# Mutating an antibody Fv against chloroplast IF-1

The target is chloroplastic translation initiation factor IF-1.

Target sequence: MKKQNLIDMEGIVTESPPNAMFRVCLDNGCQVPTHISGKIRRNYVRILPGDRVKVELSPYDLTKGRITYRFRNKRTSGTQQ

Starting Fv: VH: DVQLQESGPGLVKPSQSLSLTCSVTGYSITSGDSWNWIRQFPGNKLEWMGYIFLTGWTNYNPSLKNRVSITRDTSKNQFFLKLNSVTAEDTARYYCTRISDSGVYWGQGTLVTVSA VL: DIVMTQSQKFMSTSVGDRVSITCKASQNVNKFLAWYQQKPGQSPKLLIYSATNRFTGVPDRFTGSGSGTDFTLTINNMKSEDLADYFCQQLYSWSKTFGAGTKLELK

The two are predicted to dock like this:
């Protein structure tokens, strides 16, 4: 089996500047610059601050990542408080 | 091919600031990737110091406690290291590096000695 | 801060041997572990990324293994050009800590 040693991590988009380079606070607390995957771009998925995303991290370090999925936003528990 | 070359003074007095330049050819520092400084002490121990990203975003090794800053001049395709309040313990060979999706690229390194 | 320990500072070996260099992290670093080779007078060169993957152009006699806290670089059929310093580096946190290195020497 071919195994890619890439690590996915979830995080929250904190900044969405115009050039499609996003800042994501990963769940381990590290803020990293990210770009969007071709699938995200081709499907015109808009990424906004506050969105929860899945990030594929660069294979050589944590200095950057690629957003591969945007989780559909629901209120935290599905109920309002 | 992408090449990285470190330059700067080889001798710095204690309590002063160490300033180095990394000159990059063959690739624009604003086109992608992270641009890093790493140093190697006598005895071969290595330490990652920090990076500047294509957008100007920086992150630093917390062990350097705000003594380090990394800046750039995009018109000259250069990025810079400044290390404040140096002591003899900052004597090392300083490397600039590029980390990209295709690999990790190192300059040749420049020796900096901190001595009175 | 994550400490990376290479317990052997020096290893004596012979051409043709199987050599194993160990690296232990003080905390779980998942697979965010790289191995570097450095020959005298040269910059470090990447050998292994993500704990187990050989970088482009690295001979298949170099093998990385492990995850979490315990990692090994193995050189099968050691060659004279493999005499160098070897460093591990964790890439899980912003300290990006290196091990102190292991120097391979001829017996």
């Amino acid at each position: 089996m071919k195994k890619q040693n890439l690590i996915d991590m979830e995080g929250i988009v904190t900044e969405s500047p115009p050039n499609a380079m996003f800042r994501v606070c990963l769940d381990n607390g590290c803020q990293v610059p990210t770009h969007i995957s071709g699938k995200i771009r081709r499907n015109y998925v808009r990424i906004l601050p506050g969105d929860r995303v899945k990030v594929e991290l660069s294979p050589y370090d944590l200095t950057k990542g690629r957003i591969t999925y945007r989780f559909r936003n629901k209120r935290t528990s599905g109920t309002q408080q | 091919d992408v090449q990285l070359q470190e330059s700067g003074p080889g001798l710095v007095k204690p309590s002063q600031s160490l300033s180095l330049t990394c000159s990059v050819t063959g690739y624009s520092i604003t086109s992608g990737d992270s641009w890093n400084w790493i140093r190697q002490f006598p005895g071969n121990k290595l330490e990652w110091m920090g990076y500047i990203f294509l957008t100007g975003w920086t992150n630093y090794n917390p062990s350097l406690k705000n003594r380090v800053s990394i800046t750039r001049d995009t018109s000259k395709n250069q990025f810079f290291l400044k290390l404040n309040s140096v002591t003899a313990e900052d004597t090392a060979r300083y490397y600039c590096t590029r980390i990209s999706d295709s690999g990790v690229y190192w300059g040749q390194g420049t020796l900096v000695t901190v001595s009175a | 801060d994550i400490v990376m320990t290479q317990s052997q500072k020096f290893m004596s070996t012979s051409v043709g041997d199987r050599v194993s260099i160990t690296c232990k992290a003080s905390q779980n670093v998942n697979k965010f572990l790289a191995w570097y080779q450095q020959k005298p007078g040269q910059s470090p060169k990447l050998l292994i990324y993500s704990a187990t993957n050989r970088f482009t152009g690295v001979p298949d006699r170099f093998t990385g293994s492990g995850s979490g806290t315990d990692f090994t670089l193995t050189i099968n059929n050691m060659k004279s050009e493999d005499l160098a310093d070897y460093f591990c580096q964790q890439l899980y946190s912003w300290s990006k800590t290196f091990g102190a290195g292991t120097k391979l020497e001829l017996k």

All structures and binding outcomes here come from computation, and none has been measured. Numbering is sequential along each chain. Binder residues carry a VH or VL label, and unlabelled residues are the target's.

The starting design, our first lead, sits over the target's Pro59–Lys64 loop. VH Asp33 and VH Asp101 form salt bridges with Lys64, and VL Lys96 forms one with Asp61. VL Leu46, VL Tyr49, VL Phe55 and VH Val104 surround Tyr60, while VH Phe53 and VH Trp57 lie against neighbouring residues, including Pro33 and Gln31.

## 1. VL W94L

VL Trp94 packs against Cys30, Val32 and Thr63. With leucine, the modelled interface is about as good as before, and the current lead stays. Only the Cys30 contact survives, while VL Lys96 gains a hydrogen bond to the Asp61 backbone. The large ring seems dispensable.

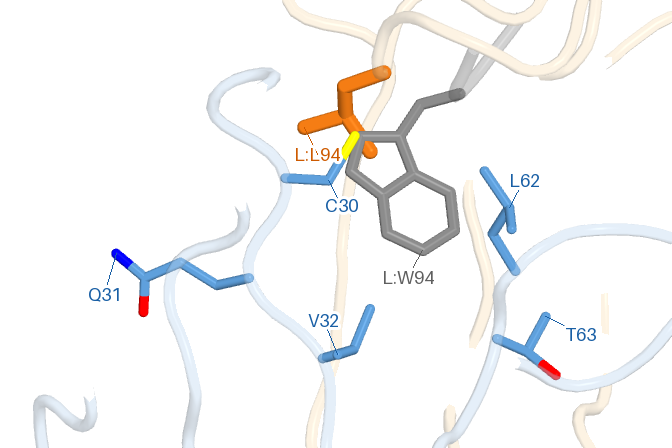
VL W94L beside Cys30, Val32 and Thr63, with the old side chain gray, the new one orange and target residues blue. These views use one predicted model apiece and draw its polar contacts as dashes; only those that persist from model to model count as bonds in the text.

## 2. VH F53W

VH Phe53 rests on Met21, Pro33 and Lys64. The predicted effect is neutral, so the mutation is not kept. Tryptophan retains these partners and adds Thr34 and His35, but VL Leu91 loses Asp61. The site apparently accepts a larger ring without rewarding it.

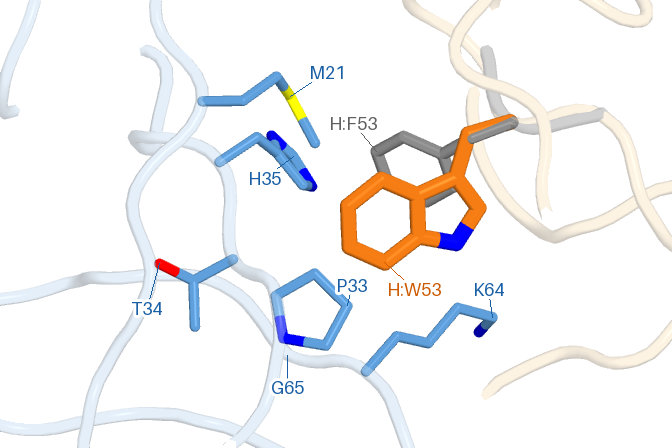
VH F53W near Met21, Pro33 and His35, with the old binder laid onto the new pose.

## 3. VH Y51E

VH Tyr51 leans on Thr63. The mutation is computed to be unfavorable, and no reliable pose emerges. A charged, flexible side chain probably cannot replace the ring's packing.

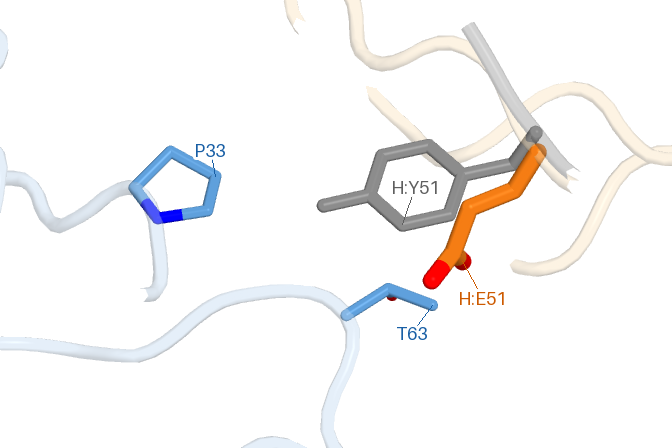
VH Y51E near Pro33 and Thr63, placed on the earlier pose.

## 4. VH F53Y/D101N/G103P

VH Phe53 contacts Met21, Pro33 and Lys64, VH Asp101 pairs with Lys64, and VH Gly103 grazes Tyr60. The modelled interface deteriorates, leaving the pose uncertain. Removing the charge or stiffening CDR-H3 with proline could be responsible.

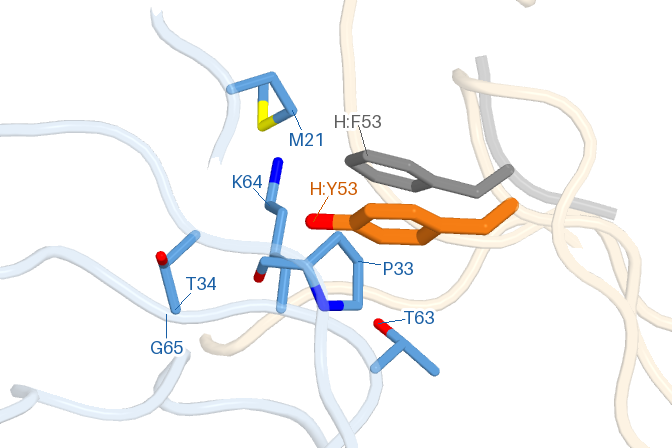
VH F53Y near Met21, Pro33 and Lys64, placed on the earlier pose.

## 5. VH W57Y/G103L, VL K31Y

VH Trp57 covers Arg23 and Gln31. VH Gly103 only brushes Tyr60, as VL Lys31 does Ile7. The predicted effect is negative, with no dependable placement of the Fv. The smaller ring may cover less surface, or leucine may crowd the glycine's space.

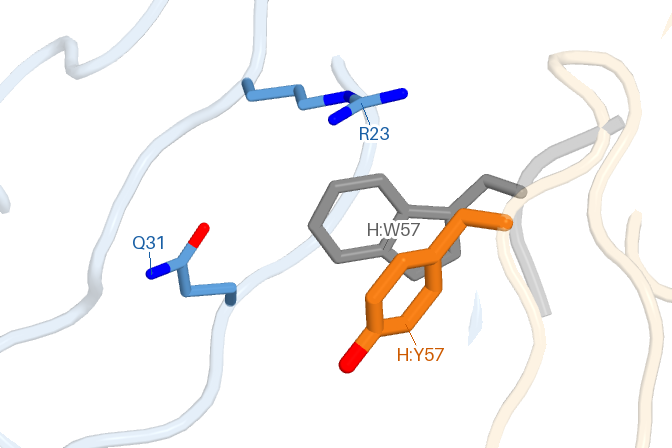
VH W57Y beside Arg23 and Gln31, placed on the earlier pose.

## 6. VH W57E/S102Y, VL S50H

VH Trp57 lies on Arg23 and Gln31, VH Ser102 skims Tyr60, and VL Ser50 hydrogen-bonds to the Pro59 backbone. This set is computed to be unfavorable and yields no trustworthy pose. Glutamate could in principle pair with Arg23, but it gives up a broad packing surface, one possible cause among the three mutations.

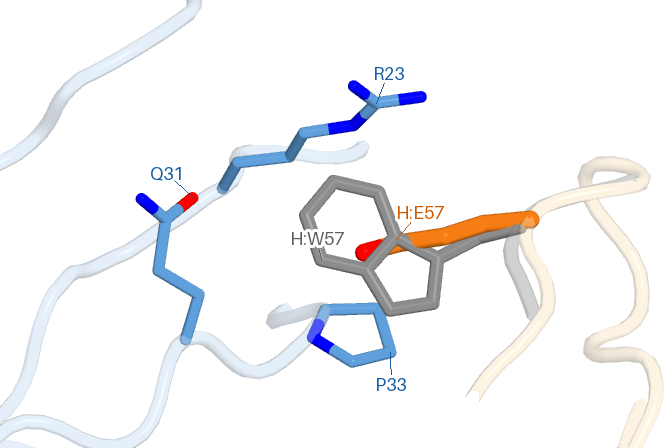
VH W57E near Arg23, Gln31 and Pro33, placed on the earlier pose.

## 7. VH G103F, VL N30Q/K96E

VH Gly103 lightly touches Tyr60, VL Asn30 has no steady partner, and VL Lys96 pairs with Asp61. The modelled interface deteriorates, and the docking is unresolved. The charge reversal may repel Asp61, although this is also the third setback involving VH Gly103.

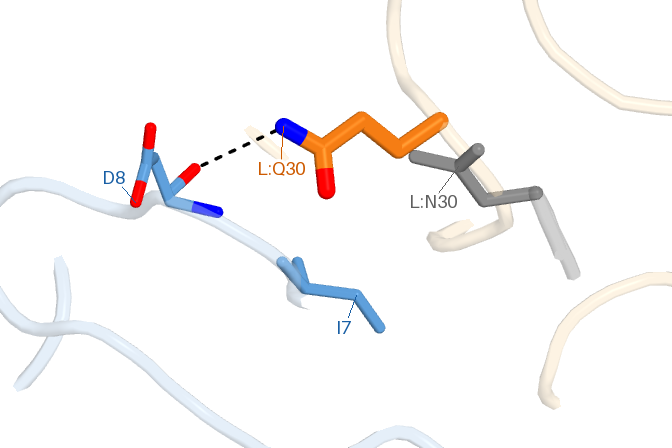
VL N30Q near Ile7 and Asp8.

## 8. VH F53L/V104N, VL Y49W

VH Phe53 meets Met21, Pro33 and Lys64, VH Val104 meets Tyr60, and VL Tyr49 spans Pro59 and Tyr60. The predicted effect is negative. With no convincing pose, we can only suspect the lost ring over Pro33 or disturbed packing around Tyr60.

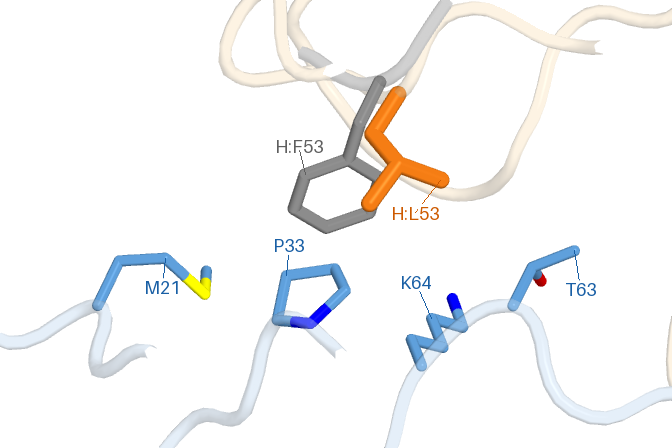
VH F53L near Met21, Pro33 and Lys64, placed on the earlier pose.

## 9. VL K96Y

VL Lys96 makes a salt bridge with Asp61. Tyrosine is computed to be unfavorable, and the complex has no well-defined pose. Either the missing positive charge or the ring's bulk could explain this.

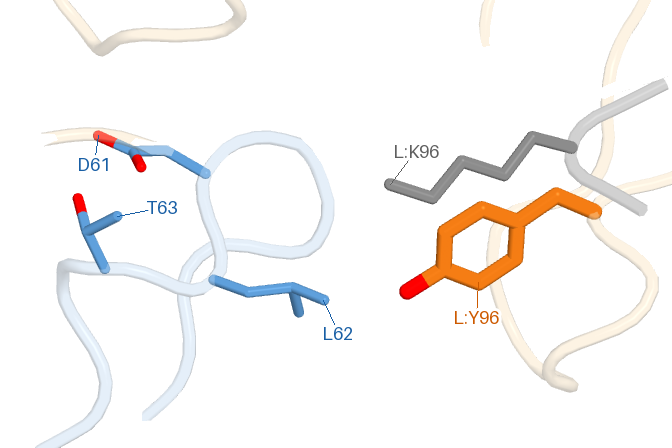
VL K96Y beside Asp61, Leu62 and Thr63.

## 10. VL F55H/S93Y/W94Q

VL Phe55 packs against Tyr60, VL Ser93 has no stable contact, and VL Trp94 covers Cys30, Val32 and Thr63. The modelled interface improves, and this mutant becomes the current lead.

VL His55 keeps the packing and adds a hydrogen bond to Tyr60, plausibly useful because it engages both the ring and its polar character. VL Tyr93 grazes Asn28, VL Gln94 grazes Gly29–Gln31, and VH Trp57 gains Pro17 and Met21. VH Val104 leaves Tyr60, and the VL Lys96 salt bridge disappears, so that bridge appears nonessential here.

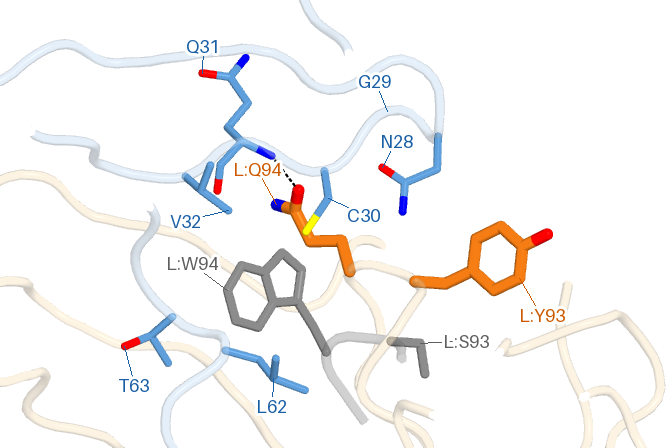
VL W94Q and VL S93Y near Asn28, Cys30 and Gln31.

## 11. VH G56D/I99L, VL S50F

VH Gly56 has no regular partner, VH Ile99 rests on Asp61, and VL Ser50 now just brushes Pro59. The predicted effect is positive, and all three mutations carry forward.

VL Phe50 packs against Ile7 and Pro59, nonpolar side chains well suited to a ring. That is the likeliest contributor, though it is not isolated. VH Leu99 keeps the Asp61 contact, and VH Asp56 finds no steady partner. Elsewhere, the VH Gly32 backbone gains a hydrogen bond to Lys64.

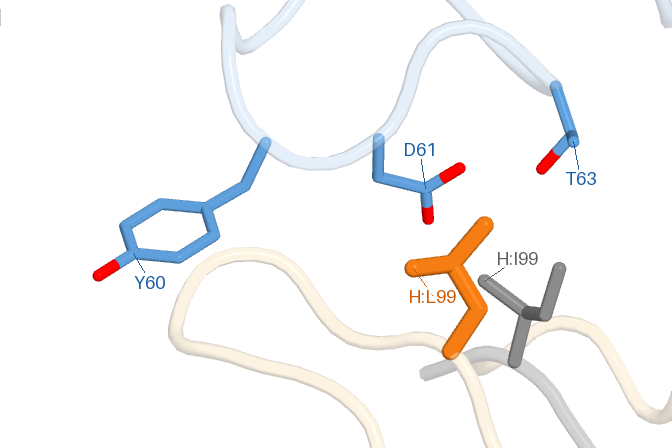
VH I99L beside Tyr60, Asp61 and Thr63.

## 12. VH S100H, VL Y49V/F50P

VH Ser100 skims Tyr60 and Asp61. VL Tyr49 covers Pro59 and Tyr60, and VL Phe50 covers Ile7 and Pro59. The combination is computed to be unfavorable. VL Val49 retains only Tyr60 and VL Pro50 only Pro59, while VH His100 adds nothing evident. Shrinking both rings probably leaves this patch underpacked.

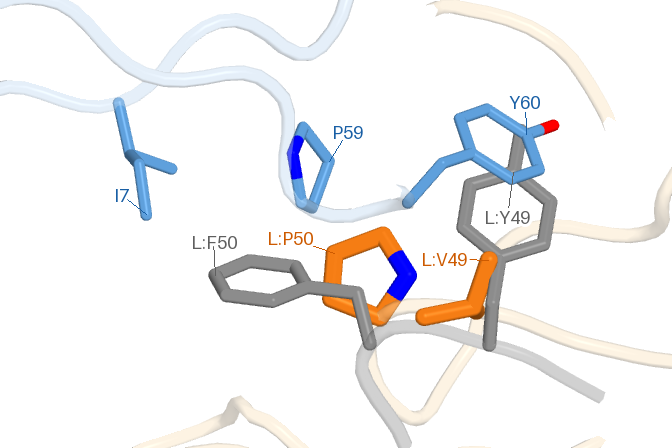
VL Y49V/F50P beside Ile7, Pro59 and Tyr60.

## 13. VH S34K, VL Y49F/H55M

VH Ser34 hydrogen-bonds to Thr63, VL Tyr49 contacts Pro59 and Tyr60, and VL His55 both packs on and hydrogen-bonds to Tyr60. The modelled interface deteriorates sharply, with no credible pose. Lysine may be too long and too positive near Lys64, and methionine cannot reproduce the histidine's hydrogen bond.

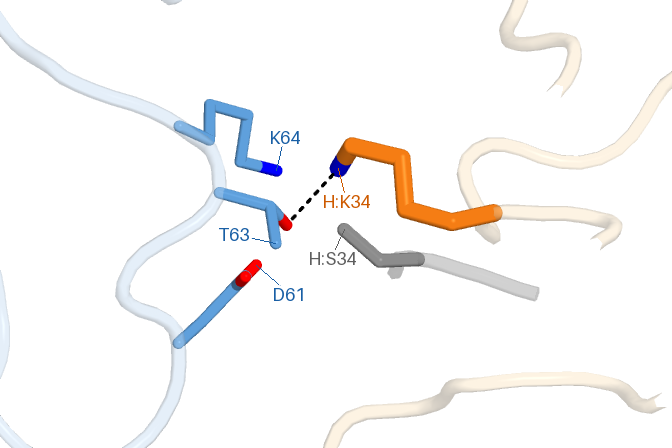
VH S34K near Asp61, Thr63 and Lys64.

## 14. VL L91Y

VL Leu91 makes only glancing contact with Leu62. The predicted effect is positive, making this mutant the current lead. VL Tyr91 packs against Tyr60 and Leu62 and hydrogen-bonds to the Pro59 backbone, although VL Phe32 loses Met9. The gain belongs to this one mutation, probably because the ring fills space while its hydroxyl reaches a polar partner.

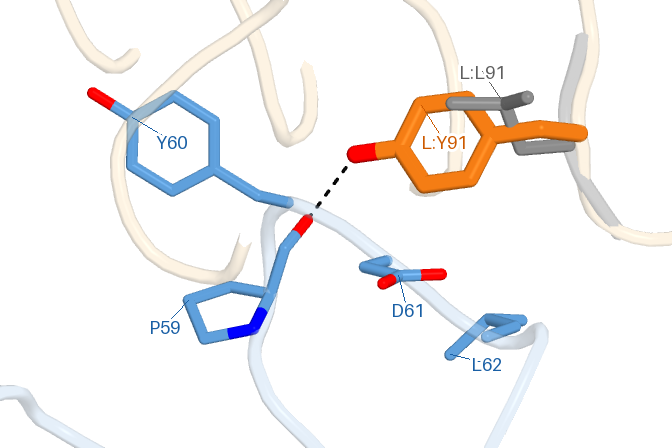
VL L91Y among Pro59, Tyr60 and Leu62.

## 15. VH Y51R

VH Tyr51 now packs on Thr63 and hydrogen-bonds to its backbone. Arginine is computed to be unfavorable. It gains a salt bridge and a backbone hydrogen bond with Asp61, but abandons Thr63. VH Ser34 also loses its Thr63 bond, and VH Phe53 slips off Met21 and Lys64. The new ion pair seemingly cannot repay the disruption.

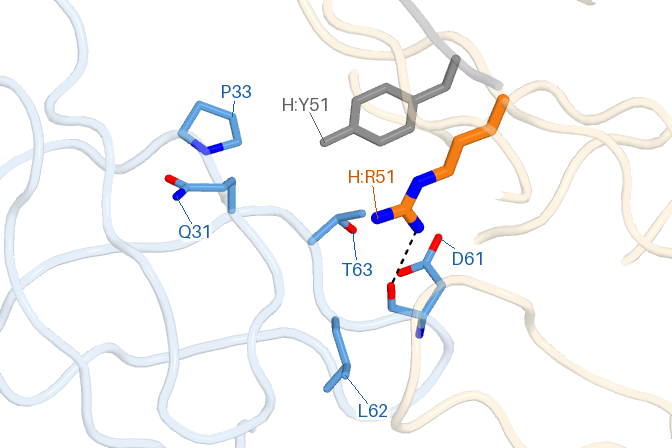
VH Y51R near Asp61, Leu62 and Thr63.

## 16. VH S34N/Y51E/D101S

VH Ser34 and VH Tyr51 both hold Thr63. VH Asp101 pairs with Lys64, contacts Ser58 and Gln4, and sits near the like-charged Asp61. The predicted effect is strongly negative.

VH Asn34 hydrogen-bonds to Thr63 and Lys64, but VH Glu51 scarcely reaches Thr63 and VH Ser101 merely grazes Tyr60. VH Phe53 again leaves Met21 and Lys64. Losing both the tyrosine and the salt bridge likely outweighs the added bond.

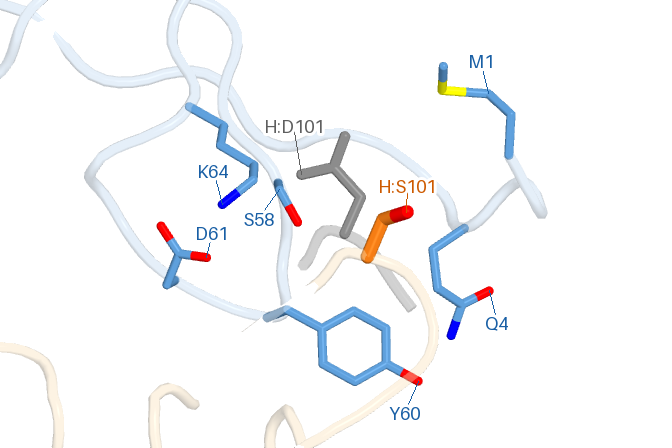
VH D101S near Ser58, Asp61 and Lys64.

## 17. VH F53Y/T55E/S102H

VH Phe53 packs against Met21, Pro33 and Lys64. VH Thr55 brushes Asn19 and Met21, and VH Ser102 brushes Gln4 and Tyr60. The modelled interface improves, and the mutant takes over as the current lead.

VH Tyr53 keeps all three partners, VH Glu55 packs on Met21, and VH His102 only skims Tyr60. Glutamate's longer side chain may help, but these modest changes do not clearly explain the gain. VH F53Y is evidently tolerated here, which suggests its companions caused the setback in mutant 4.

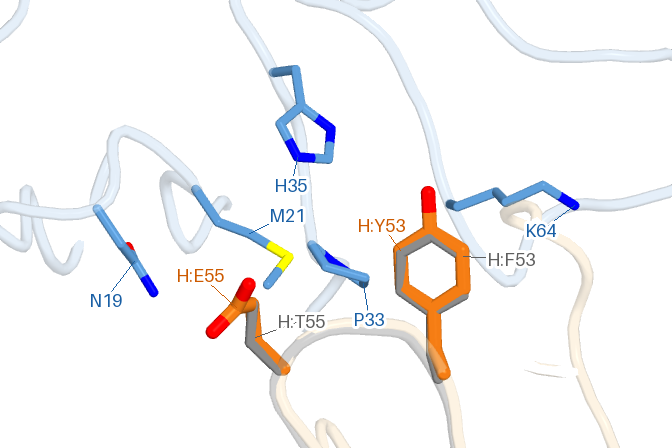
VH F53Y/T55E near Asn19, Met21, Pro33 and Lys64.

## What this target wants

Mutant 17 is the best design overall, carrying VH F53Y/T55E/G56D/I99L/S102H and VL S50F/F55H/L91Y/S93Y/W94Q. Its predicted binding is far better than the starting design's, with moderate confidence in the interface.

Final Fv: VH: DVQLQESGPGLVKPSQSLSLTCSVTGYSITSGDSWNWIRQFPGNKLEWMGYIYLEDWTNYNPSLKNRVSITRDTSKNQFFLKLNSVTAEDTARYYCTRLSDHGVYWGQGTLVTVSA VL: DIVMTQSQKFMSTSVGDRVSITCKASQNVNKFLAWYQQKPGQSPKLLIYFATNRHTGVPDRFTGSGSGTDFTLTINNMKSEDLADYFCQQYYYQSKTFGAGTKLELK

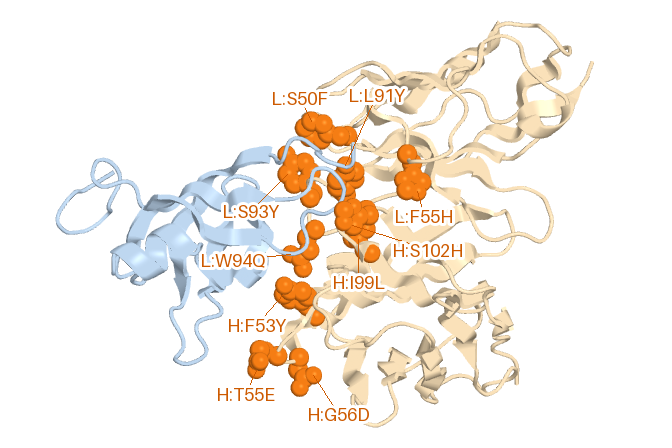
The final complex, with the target pale blue, the binder pale orange and side chains that differ from the start as orange spheres.

The predictions favor surrounding the Pro59–Lys64 loop with rings, several of which also hydrogen-bond. The best-supported choices are VL Tyr91, against Tyr60 and Leu62, and VH Tyr51, against Thr63. Evidence from combined mutations also supports VL His55 at Tyr60, aromatics at VL 49 and 50 over Pro59 and Ile7, a small hydrogen-bonding residue at VH 34, and an acid at VH 101 facing Lys64. Beside the loop, the favored designs keep an aromatic at VH 53 over Met21 and Pro33, and VH Trp57 over Arg23 and Gln31.

The predictions argue against charged residues at VH 51, tyrosine at VL 96 and, less directly, replacing VH Gly103 or shrinking the rings over Pro59. An added contact or salt bridge is not enough by itself, especially when it displaces packing on Thr63.